# Editing a minibinder against a DUF4926 protein

The target is a DUF4926 domain-containing protein from an unclassified Lysobacter.

Target sequence: MRIAEHALVRIVAPIPVERVDGSFGDGRPPAMGDIGVVVHVYPILPAHEPMFIVEGVADGGRARWLADVKASELAPVESTATQRPSA

Starting binder sequence: MSELKRAIRRLLEAEEDEMRELLREVIEEILGDGEESEYEGFFEELFDSFLIVKNDPELKDEVLRFVERRADNYDALMVFLAIIRIVYRHKRSQ

Backbone model:
Amino acid sequence: MRIAEHALVRIVAPIPVERVDGSFGDGRPPAMGDIGVVVHVYPILPAHEPMFIVEGVADGGRARWLADVKASELAPVESTATQRPSA
Amino acid sequence: MSELKRAIRRLLEAEEDEMRELLREVIEEILGDGEESEYEGFFEELFDSFLIVKNDPELKDEVLRFVERRADNYDALMVFLAIIRIVYRHKRSQ
Repeated sequence: MRIAEHALVRIVAPIPVERVDGSFGDGRPPAMGDIGVVVHVYPILPAHEPMFIVEGVADGGRARWLADVKASELAPVESTATQRPSA
Repeated sequence: MSELKRAIRRLLEAEEDEMRELLREVIEEILGDGEESEYEGFFEELFDSFLIVKNDPELKDEVLRFVERRADNYDALMVFLAIIRIVYRHKRSQ
């Protein structure tokens, strides 16, 4: 599993409205390229790809969003510059 | 379909022990007859979510409205994941 809770991710595929929480924020679906944070990792199920709850970050007045997202619909944010490597 | 809707209503009305048995049956129908250990994490998370829902009338109303809208046109697995997410959102707002 390469995607863990609290990871920053980018949406790289359309997310069906059926997997978007209509009661969070203004119910706006994620857009291609949106940044979000993995807030929950669903248990792994046989014959299913990994799935996550992802919360879109607020940015420049854009509404936050919340959705169920498949591993194939996201990519890790390429920025890996963190303060962790000094350990 | 309407059977998923009926199953969810039964789960929310059942006492905890009966809810556990019913949920196991529903998961087996949706995901097949695999080893129980293959579904244990999903079962436990979903069971905990249903417990929270049944004990919170406003959350229960929200979940039932969601299910009414989705039961005929939605993959049962996705309905259950959405319920877990609705509970997640509810807990966050507390």

All structures and binding outcomes here are computed predictions, not measurements.

## M78E, R85K and R89D

On binder helix 5, Met78 touches target Arg19 and Met51, Arg85 forms salt bridges with target Asp21 and Asp68, and Arg89 also pairs with Asp21. With these edits, would the binder hold on more firmly?

No, far less firmly in the prediction, and the starting design remains the running best. No reliable bound structure emerges. Placing Asp89 near the target's Asp21 plausibly turns attraction into repulsion.

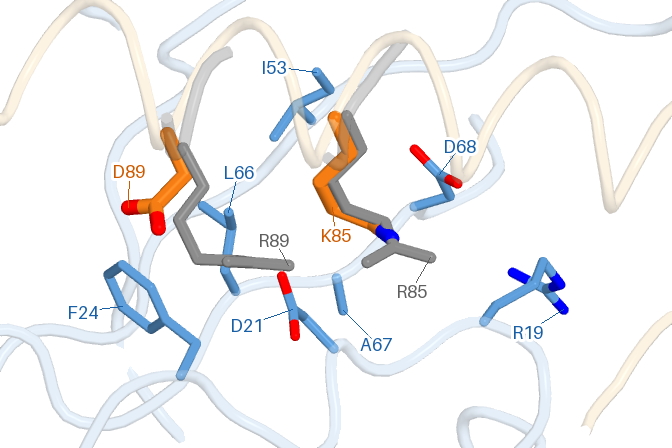
R85K and R89D near target Asp21 and Asp68, with old side chains gray, new ones orange and target residues blue. Each close-up shows one of several predicted models, with close polar atoms joined by dashes; some don't hold up in repeat predictions, and the text doesn't count them.

## L31F, R89Q and R92Y

Binder Leu31, on helix 2, touches target Leu45, while Arg89 and Arg92 pair with target Asp21 and Glu55, respectively. Is this variant a poorer binder than the running best?

Yes, it is predicted to be far poorer. Phe31 reaches further along the target loop, but Gln89 offers Asp21 only a hydrogen bond, Tyr92 finds no steady partner, and binder Arg85 loses Asp21. The lost charge pairing probably outweighs the added packing.

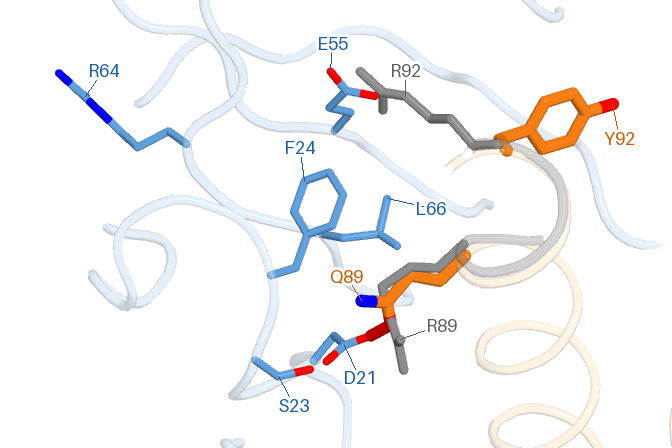
R89Q and R92Y beside target Asp21, Phe24 and Glu55.

## L46I, Y74D and I84E

Binder Leu46, on helix 3, has no steady target contact. Tyr74, in a loop, hydrogen-bonds to the backbone of target Glu18, and Ile84, on helix 5, touches target Tyr42. How do these edits alter the interaction?

They leave the modelled interaction essentially unaltered and are not kept. Asp74 lets go of Glu18, while Glu84 still meets Tyr42, suggesting that neither original side chain is essential.

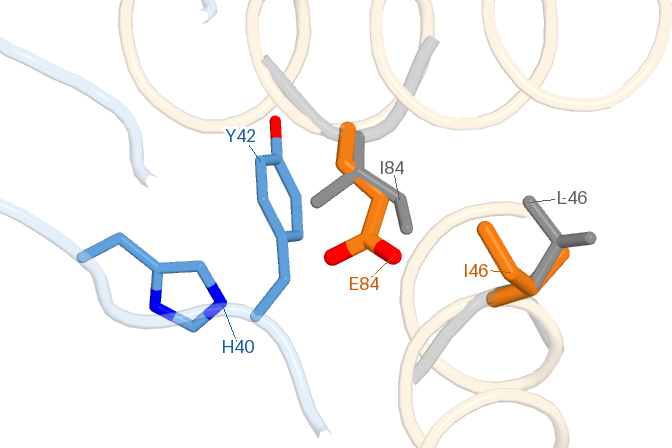
I84E and L46I, shown with target His40 and Tyr42.

## E45Q, A82S and R89L

Binder Glu45, on helix 3, hydrogen-bonds to target His40. On helix 5, Ala82 grazes target Asp68, and Arg89 contacts target Asp21, Ser23, Phe24 and Leu66. Does binding rise?

No, predicted binding falls steeply. Gln45 keeps the hydrogen bond and Ser82 changes little. Leu89 retains Phe24 and Leu66 but cannot pair with Asp21, hinting that hydrophobic contact alone is insufficient here.

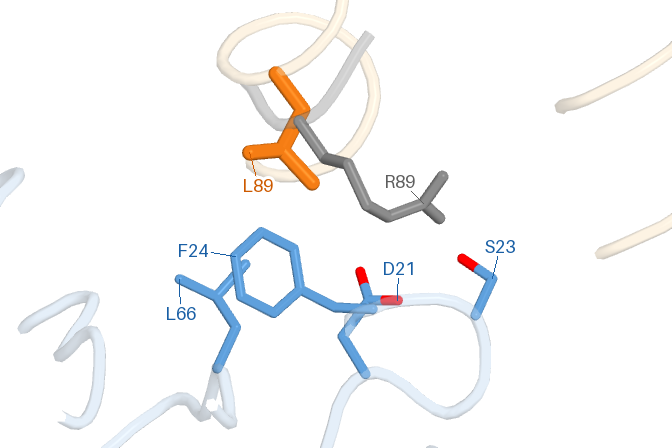
R89L among target Asp21, Ser23, Phe24 and Leu66.

## Y74M, M78D and I84V

Binder Tyr74 contacts target Glu18, Met78 lies against target Arg19 and Met51, and Ile84 meets target Tyr42. Would this variant hold the target more firmly?

Yes, the prediction is a firmer hold, and it becomes the running best. Met74 and Val84 keep their neighbours, though the hydrogen bond to Glu18 disappears. Asp78 gives up Met51 but sets a negative charge beside Arg19. That may help, although no edit is tested alone.

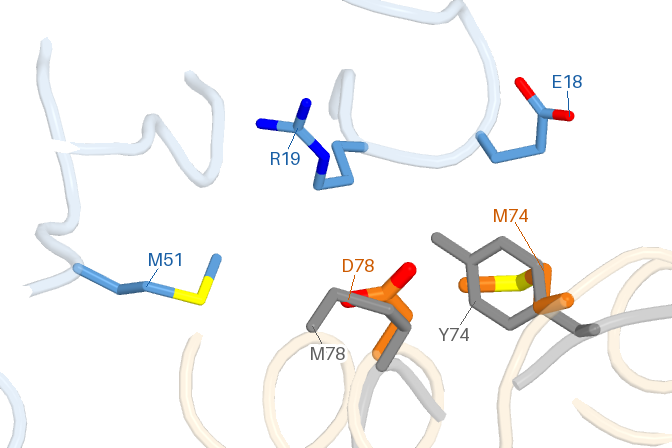
M78D and Y74M near target Glu18, Arg19 and Met51.

## G41A, D75E and L77V

Binder Gly41, on helix 3, grazes target Pro43, and loop residue Asp75 has no steady partner. Leu77, on helix 5, rests against target Leu45 and His48. Is this variant a poorer binder?

No, it is predicted to be roughly equivalent, and the running best stands. Ala41 settles against Pro43, the shorter Val77 loosens its contacts, and Glu75 stays unengaged. A small gain and loss may cancel.

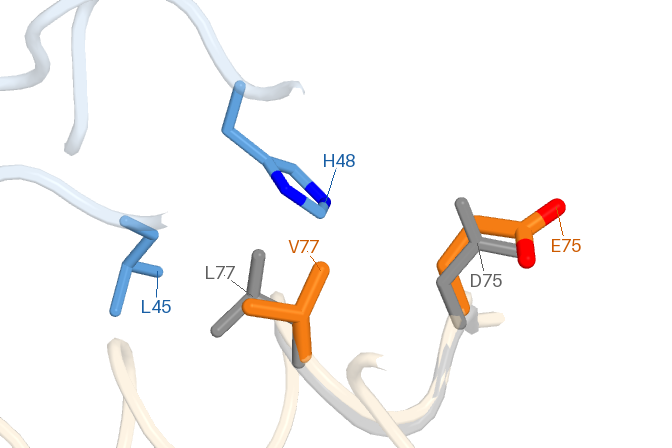
L77V and D75E, shown with target Leu45 and His48.

## F42L, E45V and E62K

On binder helix 3, Phe42 touches target Leu45 and Glu45 hydrogen-bonds to target His40. Glu62, on helix 4, brushes target Ser23. How does the interaction change?

The computed interaction is greatly diminished. Leu42 keeps Leu45, Val45 retains only target Pro43, and Lys62 has no steady contact. Binder Leu81 also loses its backbone hydrogen bond to target Tyr42, so missing polar anchors may be responsible.

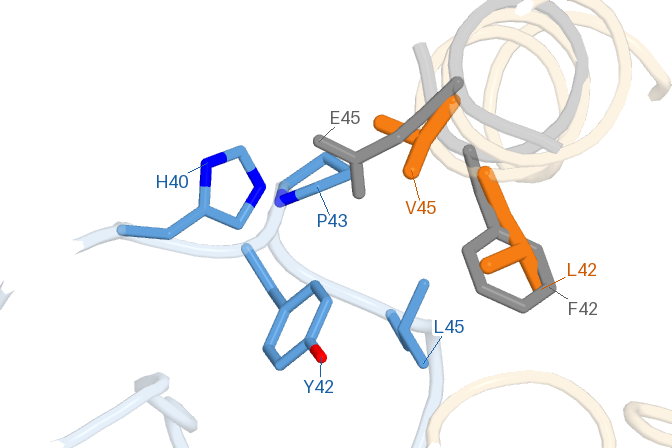
E45V and F42L beside target His40, Tyr42, Pro43 and Leu45.

## Y88I, R89Y and R92Y

On binder helix 5, Tyr88 covers target Val39, Ile53 and Leu66, while Arg89 and Arg92 pair with target Asp21 and Glu55. Does binding rise?

No, it is predicted to fall sharply. Ile88 shifts to target His40, both new tyrosines reach Val39, and Tyr89 hydrogen-bonds to Glu55. These contacts apparently cannot replace the salt bridges and the original aromatic packing.

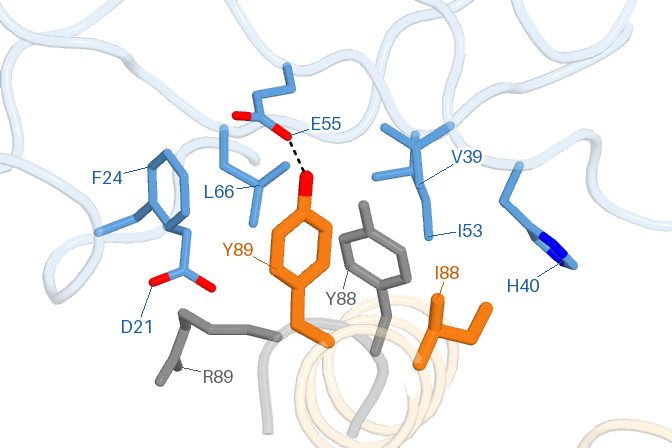
R89Y and Y88I near target Asp21, Val39, Ile53 and Glu55.

## G41A, L64E and L77V

Binder Gly41 skims target Pro43, Leu64 on helix 4 lacks a steady target contact, and Leu77 meets target Leu45 and His48. Would these edits give a firmer hold?

No, the modelled hold is about as firm as before, and they are not kept. Ala41 gains packing against Pro43, Val77 keeps only His48, and Glu64 stays unengaged, probably an even trade.

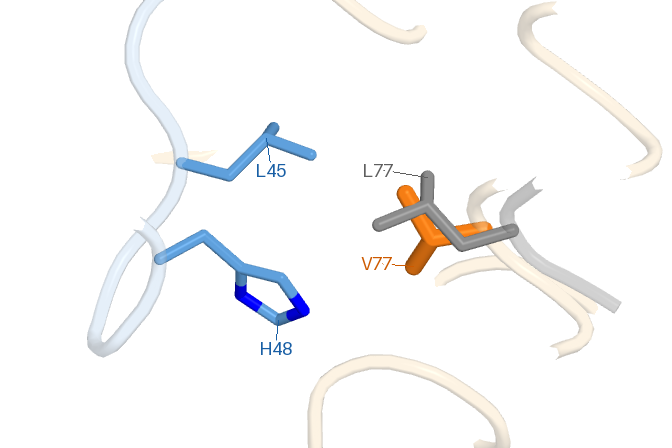
L77V beside target Leu45 and His48.

## L31M, L77V and H90F

Binder Leu31 and Leu77 both touch target Leu45, while His90, on helix 5, has no lasting target contact. Is this variant poorer than the running best?

No, predicted binding is comparable, and the running best stays. Met31 only brushes Leu45, Val77 touches target Leu45 and His48, and Phe90 finds no partner. Binder Asp78 loses its packing against target Arg19, so that contact seems dispensable.

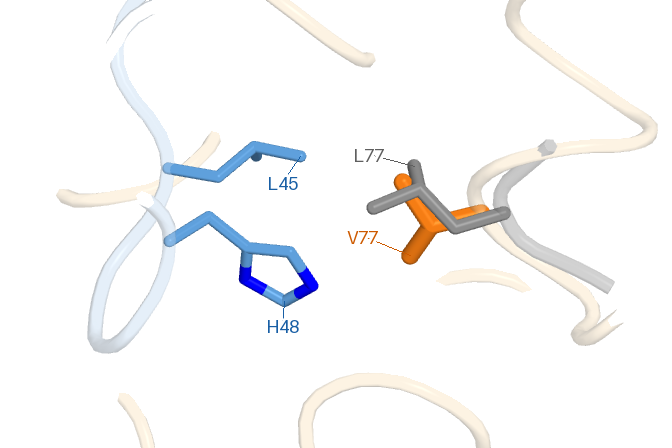
L77V with target Leu45 and His48.

## G41E, F42D and I83F

Binder Gly41 grazes target Pro43, Phe42 lies against target Leu45, and Ile83, on helix 5, makes no steady target contact. What happens to the interaction?

It is greatly diminished in the prediction. Glu41 and Asp42 touch Pro43, Phe83 stays unengaged, and binder Glu38 loses target Pro46. Swapping an aromatic ring for a carboxylate probably deprives Leu45 of hydrophobic cover.

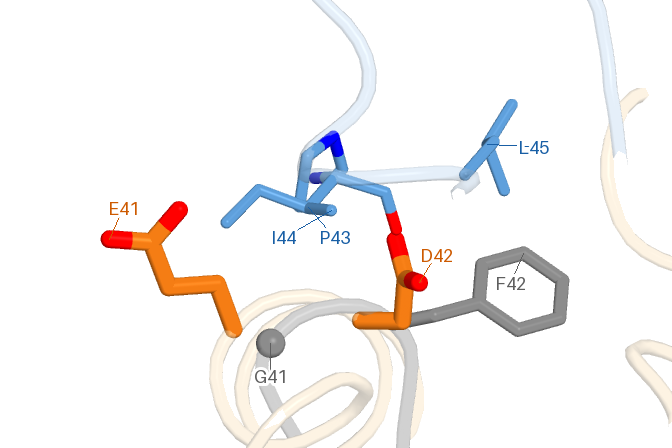
F42D and G41E beside target Pro43, Ile44 and Leu45.

## E45D, L77Y and L81Q

Binder Glu45 hydrogen-bonds to target His40, Leu77 touches target Leu45 and His48, and Leu81, on helix 5, nestles against target Tyr42 and Met51. Does binding rise?

No, computed binding falls heavily. Asp45 and Gln81 preserve the hydrogen bonds, but Gln81 loses Met51, which Tyr77 now reaches. A polar amide may suit this hydrophobic spot poorly, though the other edits could contribute.

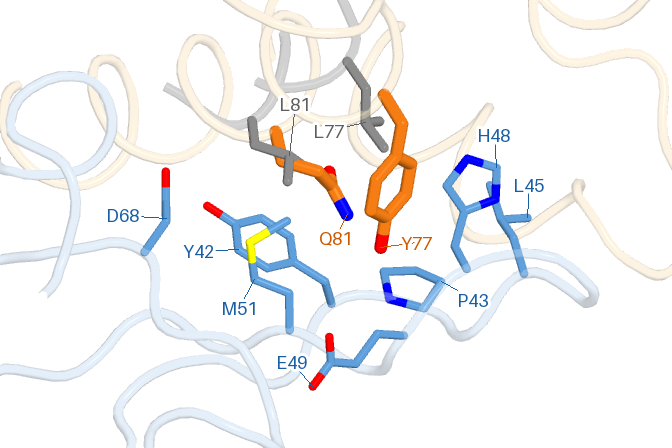
L77Y and L81Q near target Tyr42, Leu45, His48 and Met51.

## L81I, R85G and R89P

Binder Leu81 touches target Tyr42 and Met51, Arg85 bridges target Asp21 and Asp68, and Arg89 also pairs with Asp21. Would this variant hold on more firmly?

No, the expected hold is far weaker, and the binder cannot be placed reliably. The edits remove both positive charges, and glycine and proline probably destabilize helix 5 as well.

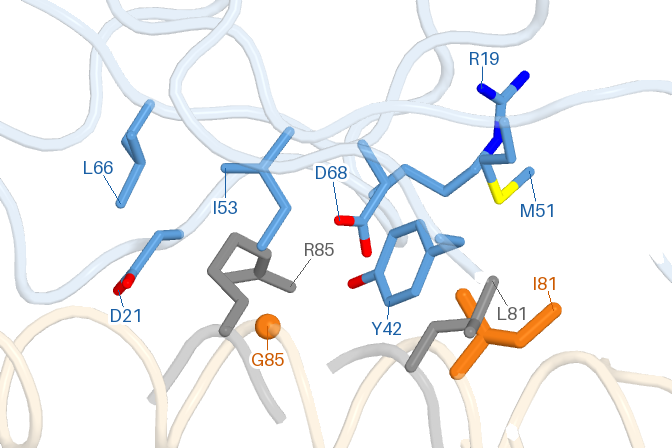
R85G and L81I near target Asp21, Tyr42, Met51 and Asp68.

## E45D, M74K and Y88G

Binder Glu45 engages target His40, Met74 touches target Glu18, and Tyr88 covers target Val39, Ile53 and Leu66. Is this variant a poorer binder?

Yes, far poorer by prediction. Without a trustworthy bound structure, new contacts cannot explain why. Gly88 is a plausible cause, since it removes a large hydrophobic surface and tends to loosen a helix.

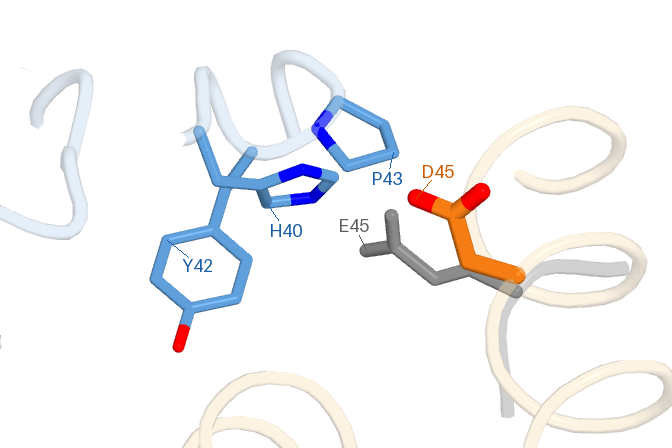
E45D beside target His40, Tyr42 and Pro43.

## L31E, G41A and A82G

Binder Leu31 rests against target Leu45, while Gly41 and Ala82 lightly touch target Pro43 and Asp68, respectively. How do these edits alter the interaction?

The predicted interaction is enhanced, and this variant becomes the running best. Glu31 keeps Leu45 and hydrogen-bonds to target His48 and the Ala47 backbone. Ala41 meets Pro43, the Gly82 backbone hydrogen-bonds to Asp68, and binder Arg70 engages target Glu18. Earlier variants containing G41A made little difference, so the new hydrogen bonds are the likelier explanation.

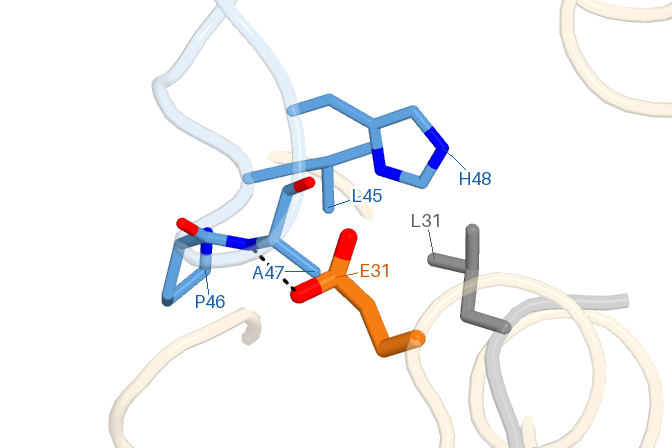
L31E beside target Leu45, Pro46, Ala47 and His48.

## E31M, E45D and L81A

Binder Glu31 hydrogen-bonds to target Ala47 and His48, Glu45 contacts target His40 and Pro43, and Leu81 touches target Tyr42 and Met51. Does binding rise?

No, predicted binding falls. Met31 touches target Leu45 and His48 without hydrogen bonds, Asp45 keeps only its bond to His40, and Ala81 offers the same neighbours less surface. Each loss may contribute.

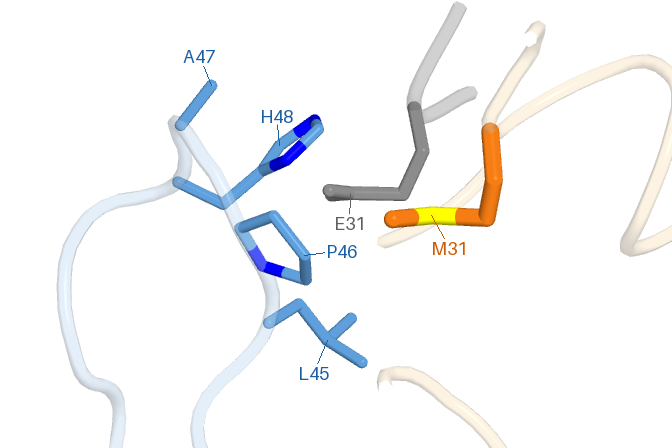
E31M beside target Leu45, Ala47 and His48.

## What this target wants

The best design overall carries L31E, G41A, Y74M, M78D, A82G and I84V, and is predicted to bind better than the start.

Final sequence: MSELKRAIRRLLEAEEDEMRELLREVIEEIEGDGEESEYEAFFEELFDSFLIVKNDPELKDEVLRFVERRADNMDALDVFLGIVRIVYRHKRSQ

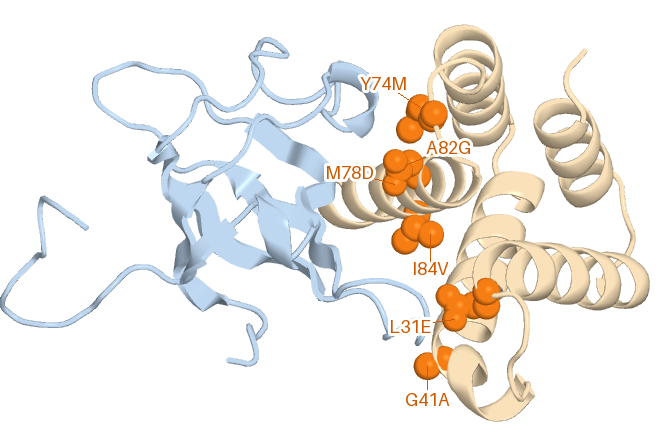
The final complex, with the target pale blue, the binder pale orange and side chains that differ from the start as orange spheres.

Because the edits came in groups, individual roles are inferred. On binder helix 5, the predictions favor arginines at 85, 89 and 92, facing the target's acidic Asp21, Asp68 and Glu55. They also favor aromatic Tyr88 over target Val39 and Ile53, and hydrophobic Leu81 against target Tyr42 and Met51. An acid suits position 78, which pairs with target Arg19 and Lys70 in the final model.

Along the target stretch from His40 to His48, the predictions favor hydrogen-bonding glutamates at binder positions 31 and 45, with hydrophobic Phe42 covering target Leu45. Binder positions 74, 77 and 84 tolerate some variation. The changes to avoid, by these predictions, are removing the arginines at 85, 89 and 92, shrinking Tyr88 or Glu45, and putting polar side chains at 42 or 81.